The target is the putative HTH-type transcriptional regulator YtcD from Eubacteriales.

Target sequence: MLRDLLTGTKRYSDFQKSLPQISQKVLTQNLKSMVNDGIVIRIAYPEVPPRVEYSLSPLGASLKPIIKSMEIWGTDYLNTYKKQE

Starting binder: HNHSSEEKLEMAILFLAKMKILSELAEEVDPEVSPGIIAAFESFVEQAKQGVSPEELEKKLFNSLVKAGMSEKDAKRIAKFLAKMEKMFRKAMQ

A model of the two together, with the target as the first chain:
């Protein structure tokens, strides 16, 4: 059942640990949005309680070459915006 | 209405959060992405920096991705996603 394409799955708590600067509200909102857009896959395993994991869809994975460039773009903007205030 | 200034900052924070989440998910993924698709994405980023409208960006990206071999269905979804991200970012700049 588990395949190599499922490598890189994360639980919600994994994001909280690695990205503590992102609030719970923002994290939930972004994951839901990207699932709806087809970029992220949410997988709920039938356990008690259910285990929920997130991974990139094949479409979302195709973005990997530019994810870092876009992150830098956003970071540079925020730094410039704060200085101009 | 100072709501626009707070909305701009919030949009930029949401954009960056989205990129950080994607970066986290992509960390251990090793996709094969063709050079043509990579070039289409890089052109999108450059044109967005130059202020090309989100609607024009979406159209150009869609066409470039299809030309590079992506299915029309996938190209439409990616172009819509990235144009939405740029539109969110552009609102933060206004």
């Amino acid at each position: 059942m588990l395949r190599d394409l499922l490598t890189g799955t994360k639980r919600y708590s994994d994001f909280q640990k690695s990205l503590p600067q992102i609030s719970q509200k923002v994290l939930t909102q972004n994951l839901k949005s990207m699932v709806n857009d087809g970029i992220v896959i949410r997988i709920a395993y039938p356990e008690v309680p259910p285990r929920v994991e997130y991974s990139l869809s094949p479409l979302g994975a195709s973005l990997k070459p530019i994810i870092k460039s876009m992150e830098i773009w956003g970071t540079d903007y925020l730094n410039t915006y704060k200085k101009q205030e | 209405h100072n709501h626009s200034s707070e909305e701009k900052l919030e949009m930029a924070i949401l954009f960056l959060a989205k990129m950080k989440i994607l970066s986290e998910l992509a960390e251990e993924v090793d996709p094969e992405v063709s050079p043509g698709i990579i070039a289409a994405f890089e052109s999108f980023v450059e044109q967005a920096k130059q202020g090309v409208s989100p609607e024009e960006l979406e159209k150009k990206l869609f066409n470039s991705l299809v030309k590079a071999g992506m299915s029309e269905k996938d190209a439409k979804r990616i172009a819509k996603f990235l144009a939405k991200m740029e539109k969110m970012f552009r609102k933060a700049m206004q």

Every structure and binding outcome here is a prediction from a modelled interface, not a measurement.

The starting binder is our initial working design, and the first mutant changes F to Y at position 41 and M to V at position 70. F41 packs on target L63 and I66; M70 grazes target S62. With these edits installed, the binder is predicted to be equivalent. Y41 keeps both contacts and hydrogen-bonds to target S62, while V70 makes no steady contact. The extra bond brings no evident benefit, and only edits that give a predicted gain are carried forward.

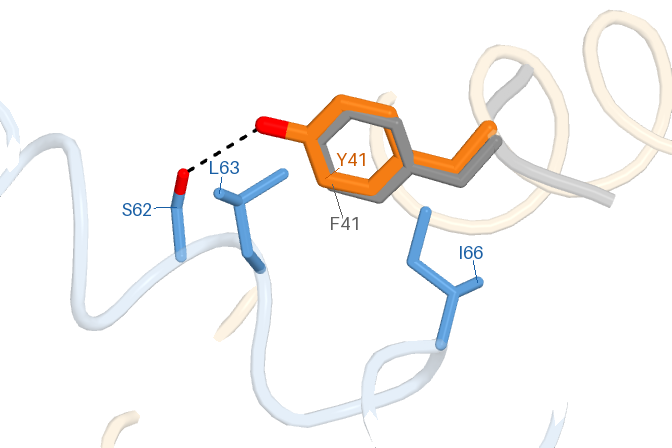
F to Y at position 41 beside target S62, L63 and I66, with the old side chain gray, the new orange and the target blue. Throughout, dashed lines are the polar contacts of just the one model drawn; the description keeps to bonds found in a majority of the models.

Next come F to S at positions 41 and 89. F41 lies against target L63 and I66, and F89 against target W73, G74 and Y77. Binding is expected to decrease. S41 only brushes I66 and S89 keeps just W73, so small polar side chains probably leave these greasy surfaces uncovered.

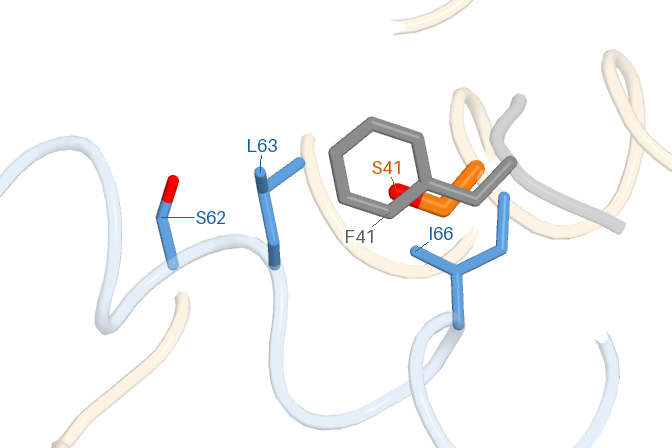
F to S at position 41, near target S62, L63 and I66.

This mutant has K to S at position 18 and V to Q at position 29. K18 contacts target N30, S33 and M34; V29 makes a backbone hydrogen bond with target K64. Predicted binding is unchanged. S18 still bonds to N30, and Q29 keeps the K64 bond and adds one to the backbone of target T7. The long lysine appears dispensable.

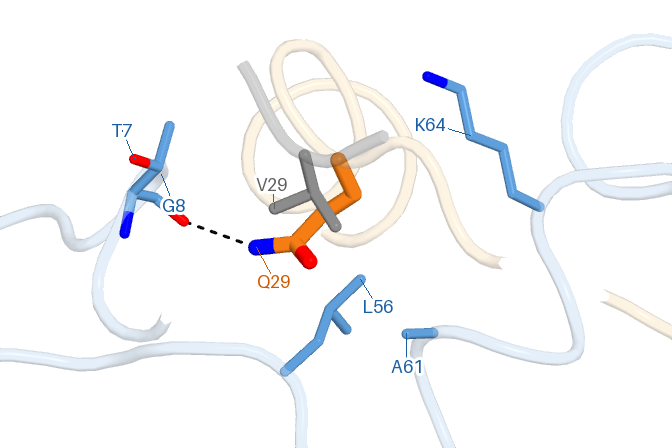
V to Q at position 29, near target T7, A61 and K64.

Now take V to L at position 45 and F to L at position 89. V45 scarcely reaches target M70, while F89 covers target W73, G74 and Y77. The predicted result is a gain, and this mutant becomes the working design. L45 reaches target S69 and W73, and L89 retains W73 and G74. Leucines flanking the tryptophan may fit it better, though neither edit is tested alone.

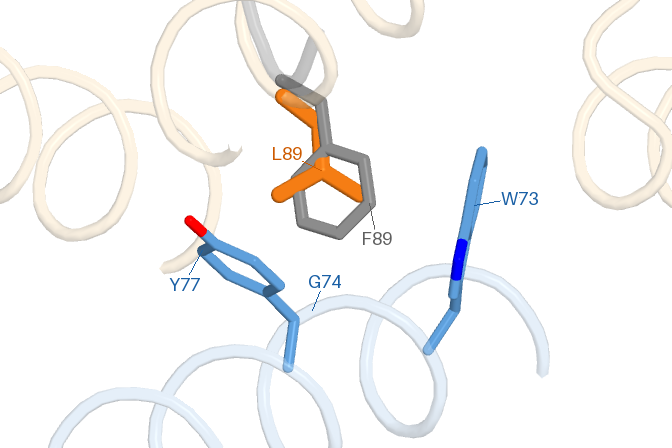
F to L at position 89, near target W73, G74 and Y77.

The next edits are L to E at position 16 and L to F at position 89. L16 rests on target G74, T75 and L78, and L89 on target W73 and G74. The computed affinity trails that of the working design. E16 holds only L78, while F89 touches W73 and target Y77. A charge may suit this largely nonpolar patch poorly, but restoring phenylalanine could also contribute.

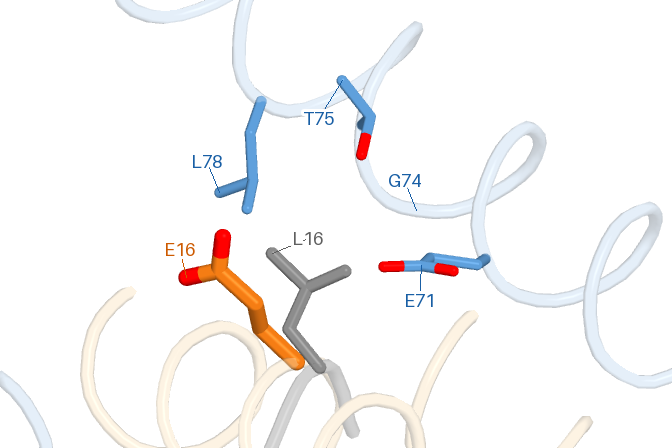
L to E at position 16, near target E71, G74, T75 and L78.

In the binder's first helix, we change A to G at position 17 and K to G at position 18. A17 touches target I22; K18 touches target N30 and M34. Binding is predicted to be better, and the working design takes both edits. The glycines make little contact, but binder L14 gains target Q29 and a backbone bond to N30, and binder K20 gains I22. Glycine usually destabilizes helices, yet removing side chains here may let this one settle closer.

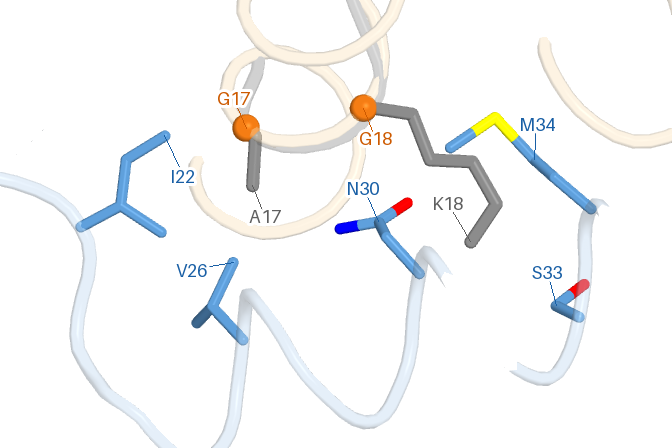
A to G at position 17 and K to G at position 18, near target I22, N30 and M34.

Consider F to L at position 41 with K to R at position 84. F41 meets target S62, L63 and I66; K84 bonds to target S33 and forms a salt bridge with target D37. The modelled binder proves equivalent. L41 keeps L63 and I66, and R84 keeps the bridge, suggesting that hydrophobic bulk and positive charge matter more than the exact residues.

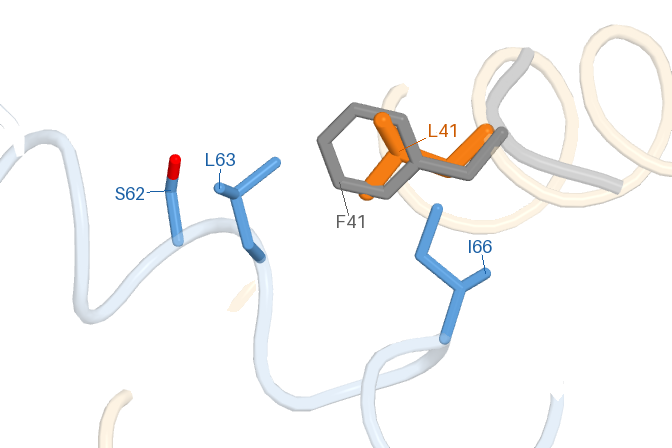
F to L at position 41, near target S62, L63 and I66.

Another mutant pairs V to L at position 33 with I to R at position 38. Both old residues sit on target P65, and V33 also on target S62. Binding is expected to fall. L33 preserves its contacts, but R38 nearly leaves P65. Poorer coverage of the proline ring is a plausible cause.

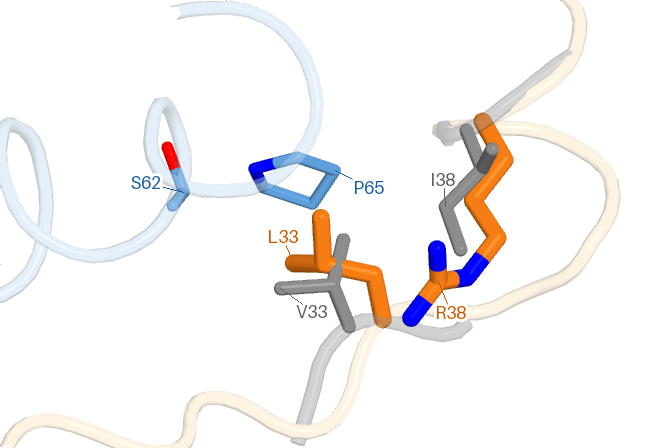
V to L at position 33 and I to R at position 38, beside target S62 and P65.

Here the edits are L to I at position 16 and L to Y at position 89. L16 spans target E71, G74 and L78; L89 meets target W73 and Y77. The mutant shows sharply reduced predicted binding. Y89 keeps both partners, whereas I16 keeps only L78. Isoleucine branches nearer the backbone and may fit poorly, although the bulkier tyrosine could share the blame.

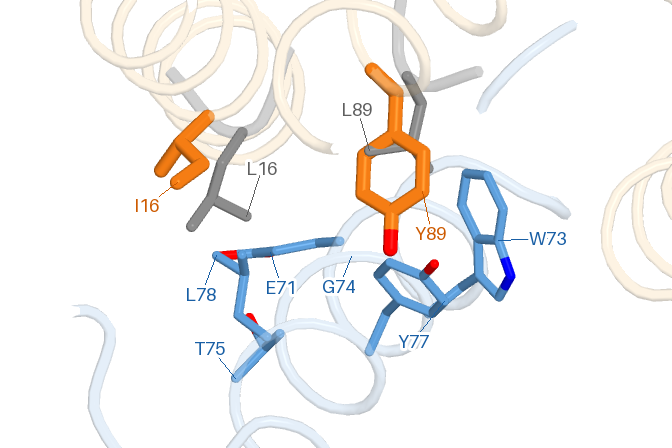
L to I at position 16 and L to Y at position 89, near target E71, W73, G74, Y77 and L78.

We turn to F to T at position 15 and M to W at position 85. F15 lies on target M70 and G74; M85 skims M70. The prediction is a loss. T15 has no stable contact, while W85 reaches M70 and target W73. The new ring apparently cannot replace the one removed.

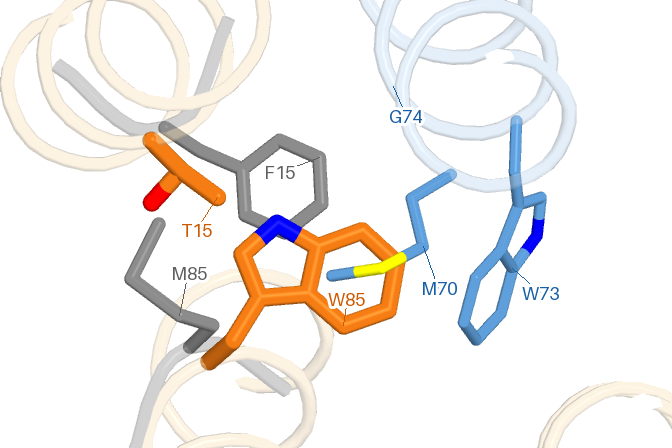
F to T at position 15 and M to W at position 85, near target M70, W73 and G74.

Next are S to A at position 5 and I to K at position 38. S5 grazes target Y81, and I38 leans on target P65. The computed affinity about equals the working design's. A5 has no steady partner, but K38 stays on P65. Unlike the earlier arginine, lysine seems to cover the ring with its carbon chain.

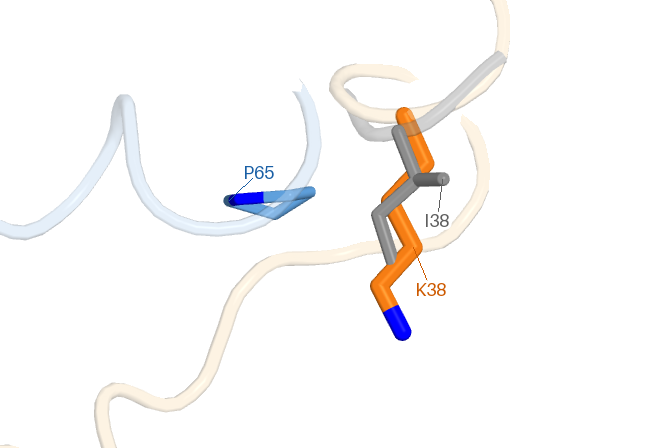
I to K at position 38, beside target P65.

This mutant carries L to E at position 25 and F to Y at position 44. L25 nestles among target K10, F15, V40, Y54, S55 and L56; F44 hardly touches target I66. Binding is predicted to be far worse, and the binder cannot be placed with confidence. With no contacts to read, we can only suspect the cost of burying a charge in a largely hydrophobic pocket.

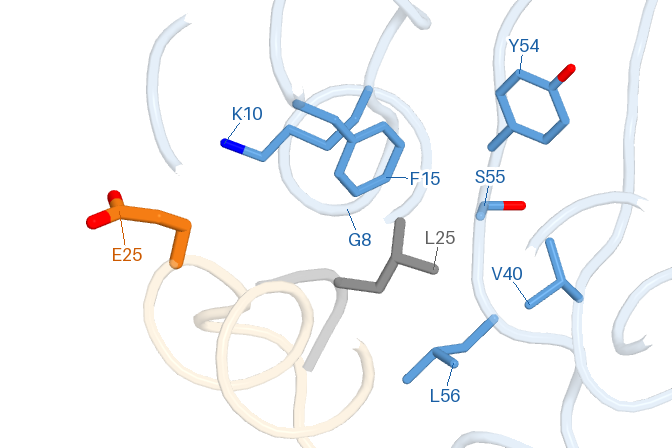
L to E at position 25, overlaid on the working design's pose, among target F15, V40, Y54 and L56.

Now try L to A at position 16 and F to I at position 44. L16 contacts target E71, G74 and L78; F44 brushes target I66. The modelled binder is much inferior. A16 loses E71, I44 has no steady contact, and binder K20 loses its salt bridge to E71. Alanine may be too short, though replacing F44 could also disturb the binder's own packing.

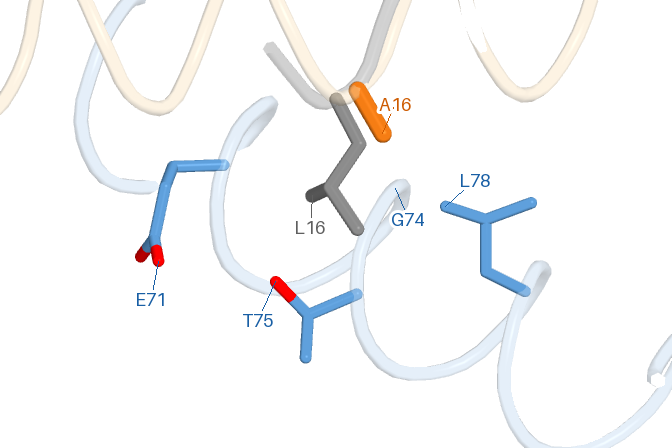
L to A at position 16, near target E71, G74 and L78.

The following pair is S to P at position 23 and A to S at position 92. S23 lightly touches target I67 and E71; A92 packs against target Y77 and bonds to it through the backbone. Binding is expected to drop steeply, and no reliable pose emerges. Proline lacks a backbone NH and may disrupt the binder's first helix.

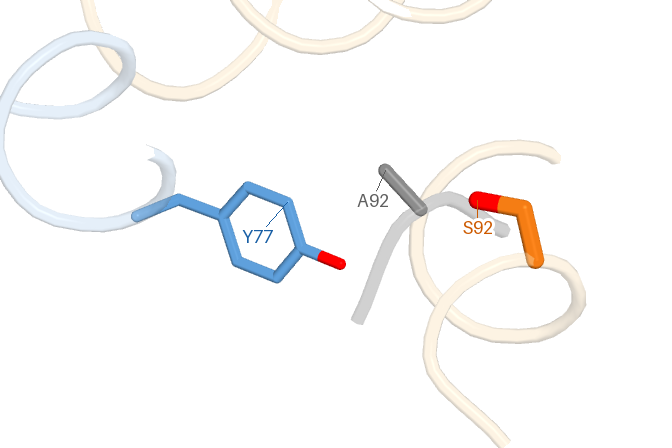
A to S at position 92, overlaid on the working design's pose, beside target Y77.

In the binder's fourth helix come I to W at position 78 and L to I at position 82. I78 contacts target L59 and L63; L82 contacts L63 and target M70. Predicted binding is reduced. W78 adds target I66 and a bond to target S62, but I82 loses L63, and binder A12, F15 and L16 each lose a partner. The large ring may help itself at its neighbours' expense.

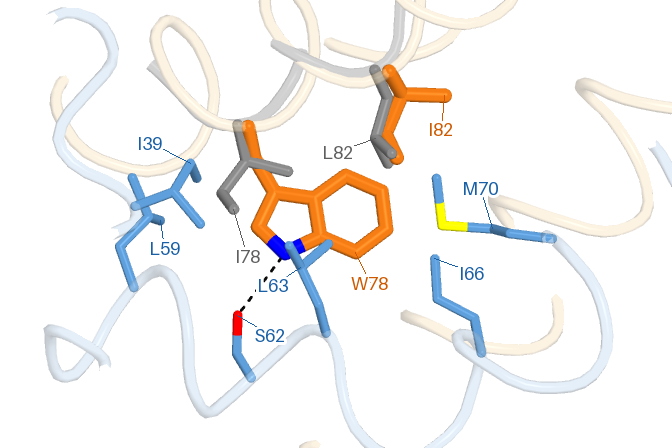
I to W at position 78 and L to I at position 82, near target L59, S62, L63, I66 and M70.

Consider I to M at position 21 and S to I at position 23. I21 sits among target F15, L27, N30 and M34; S23 skims target I67 and E71. The predicted result is parity. M21 trades M34 for target L31, and I23 packs against target I67, K68 and E71. Flexible methionine seems to fit, while the added packing brings no net gain.

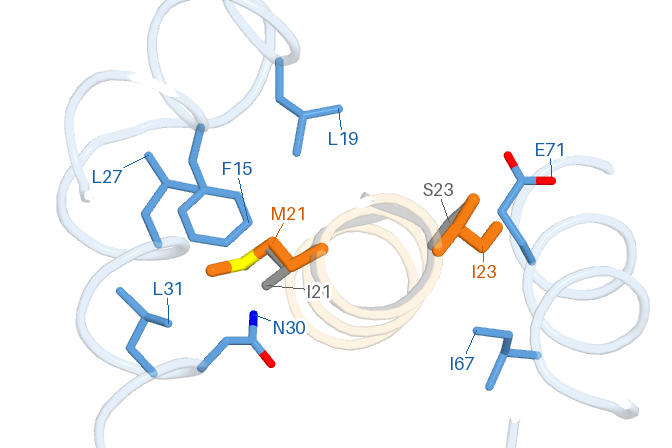
I to M at position 21 and S to I at position 23, near target F15, L27, L31, I67 and E71.

Another mutant has K to H at position 20 and I to Y at position 21. K20 touches target L19 and I22 and pairs with target E71; I21 occupies the pocket at target F15, L27, N30 and M34. The computed affinity falls far below the working design's. The pose shifts, and both new residues make only glancing contact. Histidine loses the salt bridge, and tyrosine is probably too large for the pocket.

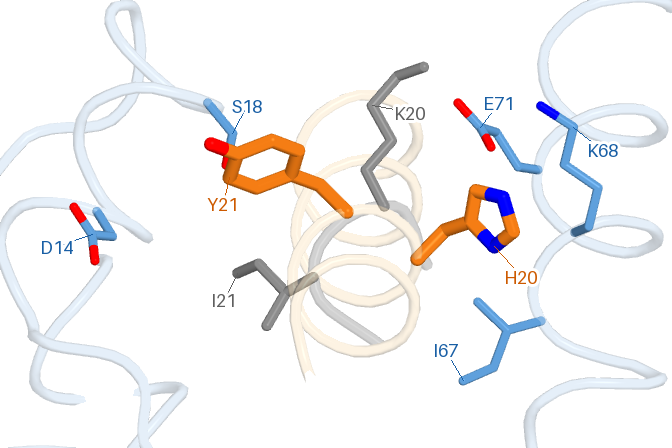
K to H at position 20 and I to Y at position 21, with the old binder overlaid on the new pose, near target S18, I67 and E71.

Next are L to V at position 22 and M to K at position 93. L22 meets target M34 and I67; M93 rests on target Y77. Binding is predicted to be worse. V22 keeps its partners and adds target L56, but K93 lets go of Y77, and binder A92 loses its bond there. A looser hold on that tyrosine may be responsible.

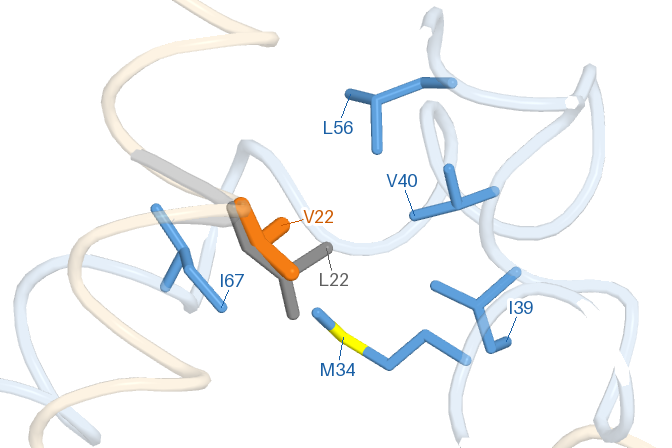
L to V at position 22, near target M34, L56 and I67.

Take L to A at position 45 and L to V at position 89. L45 touches target I66, S69 and W73; L89 touches W73 and target Y77. The modelled binder is inferior. A45 loses steady contact, V89 keeps only W73, and binder A48 and K49 leave the tryptophan. Shorter side chains probably cannot enclose it as well.

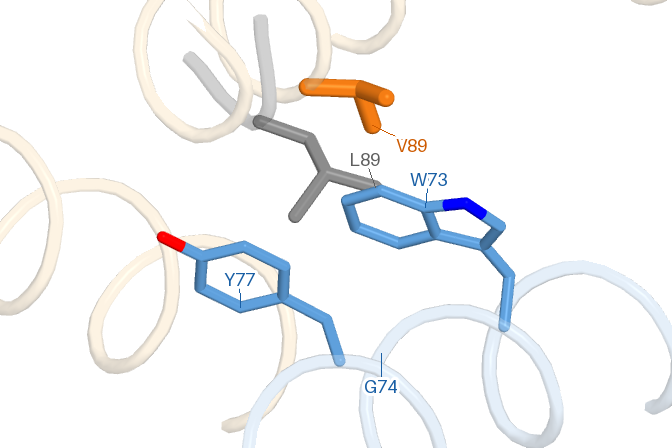
L to V at position 89, near target W73, G74 and Y77.

The best design overall carries V to L at position 45, F to L at position 89, A to G at position 17 and K to G at position 18. It has a confidently modelled interface and is predicted to bind far better than the start.

Final binder: HNHSSEEKLEMAILFLGGMKILSELAEEVDPEVSPGIIAAFESFLEQAKQGVSPEELEKKLFNSLVKAGMSEKDAKRIAKFLAKMEKMLRKAMQ

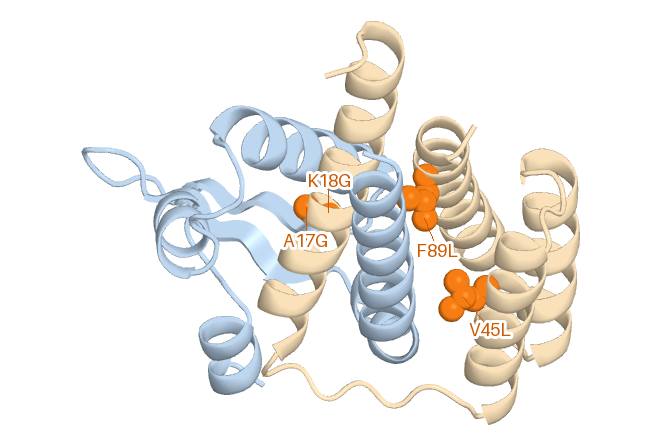
The whole final complex, with the target pale blue, the binder pale orange and the changed side chains as orange spheres.

Because the edits come in pairs, preferences at single positions remain inferences. The predictions favor a broad hydrophobic interface. On the binder's first helix, that means F15 against target M70 and G74, L16 against target G74 and L78, isoleucine or methionine at 21 near target F15 and L27, and L25 in the pocket at target V40, Y54 and L56. Glycines at 17 and 18 appear to let this helix sit close. Elsewhere, the models favor leucines at 45 and 89 around target W73, a leucine or aromatic ring at 41 on target L63 and I66, and M93 on target Y77. Binder K20 and K84 supply positive charges for target E71 and D37.

The predictions argue against negative charge at binder positions 16 and 25, proline at 23, large rings at 21 and 78, and shrinking the side chains that cover the target's nonpolar surface.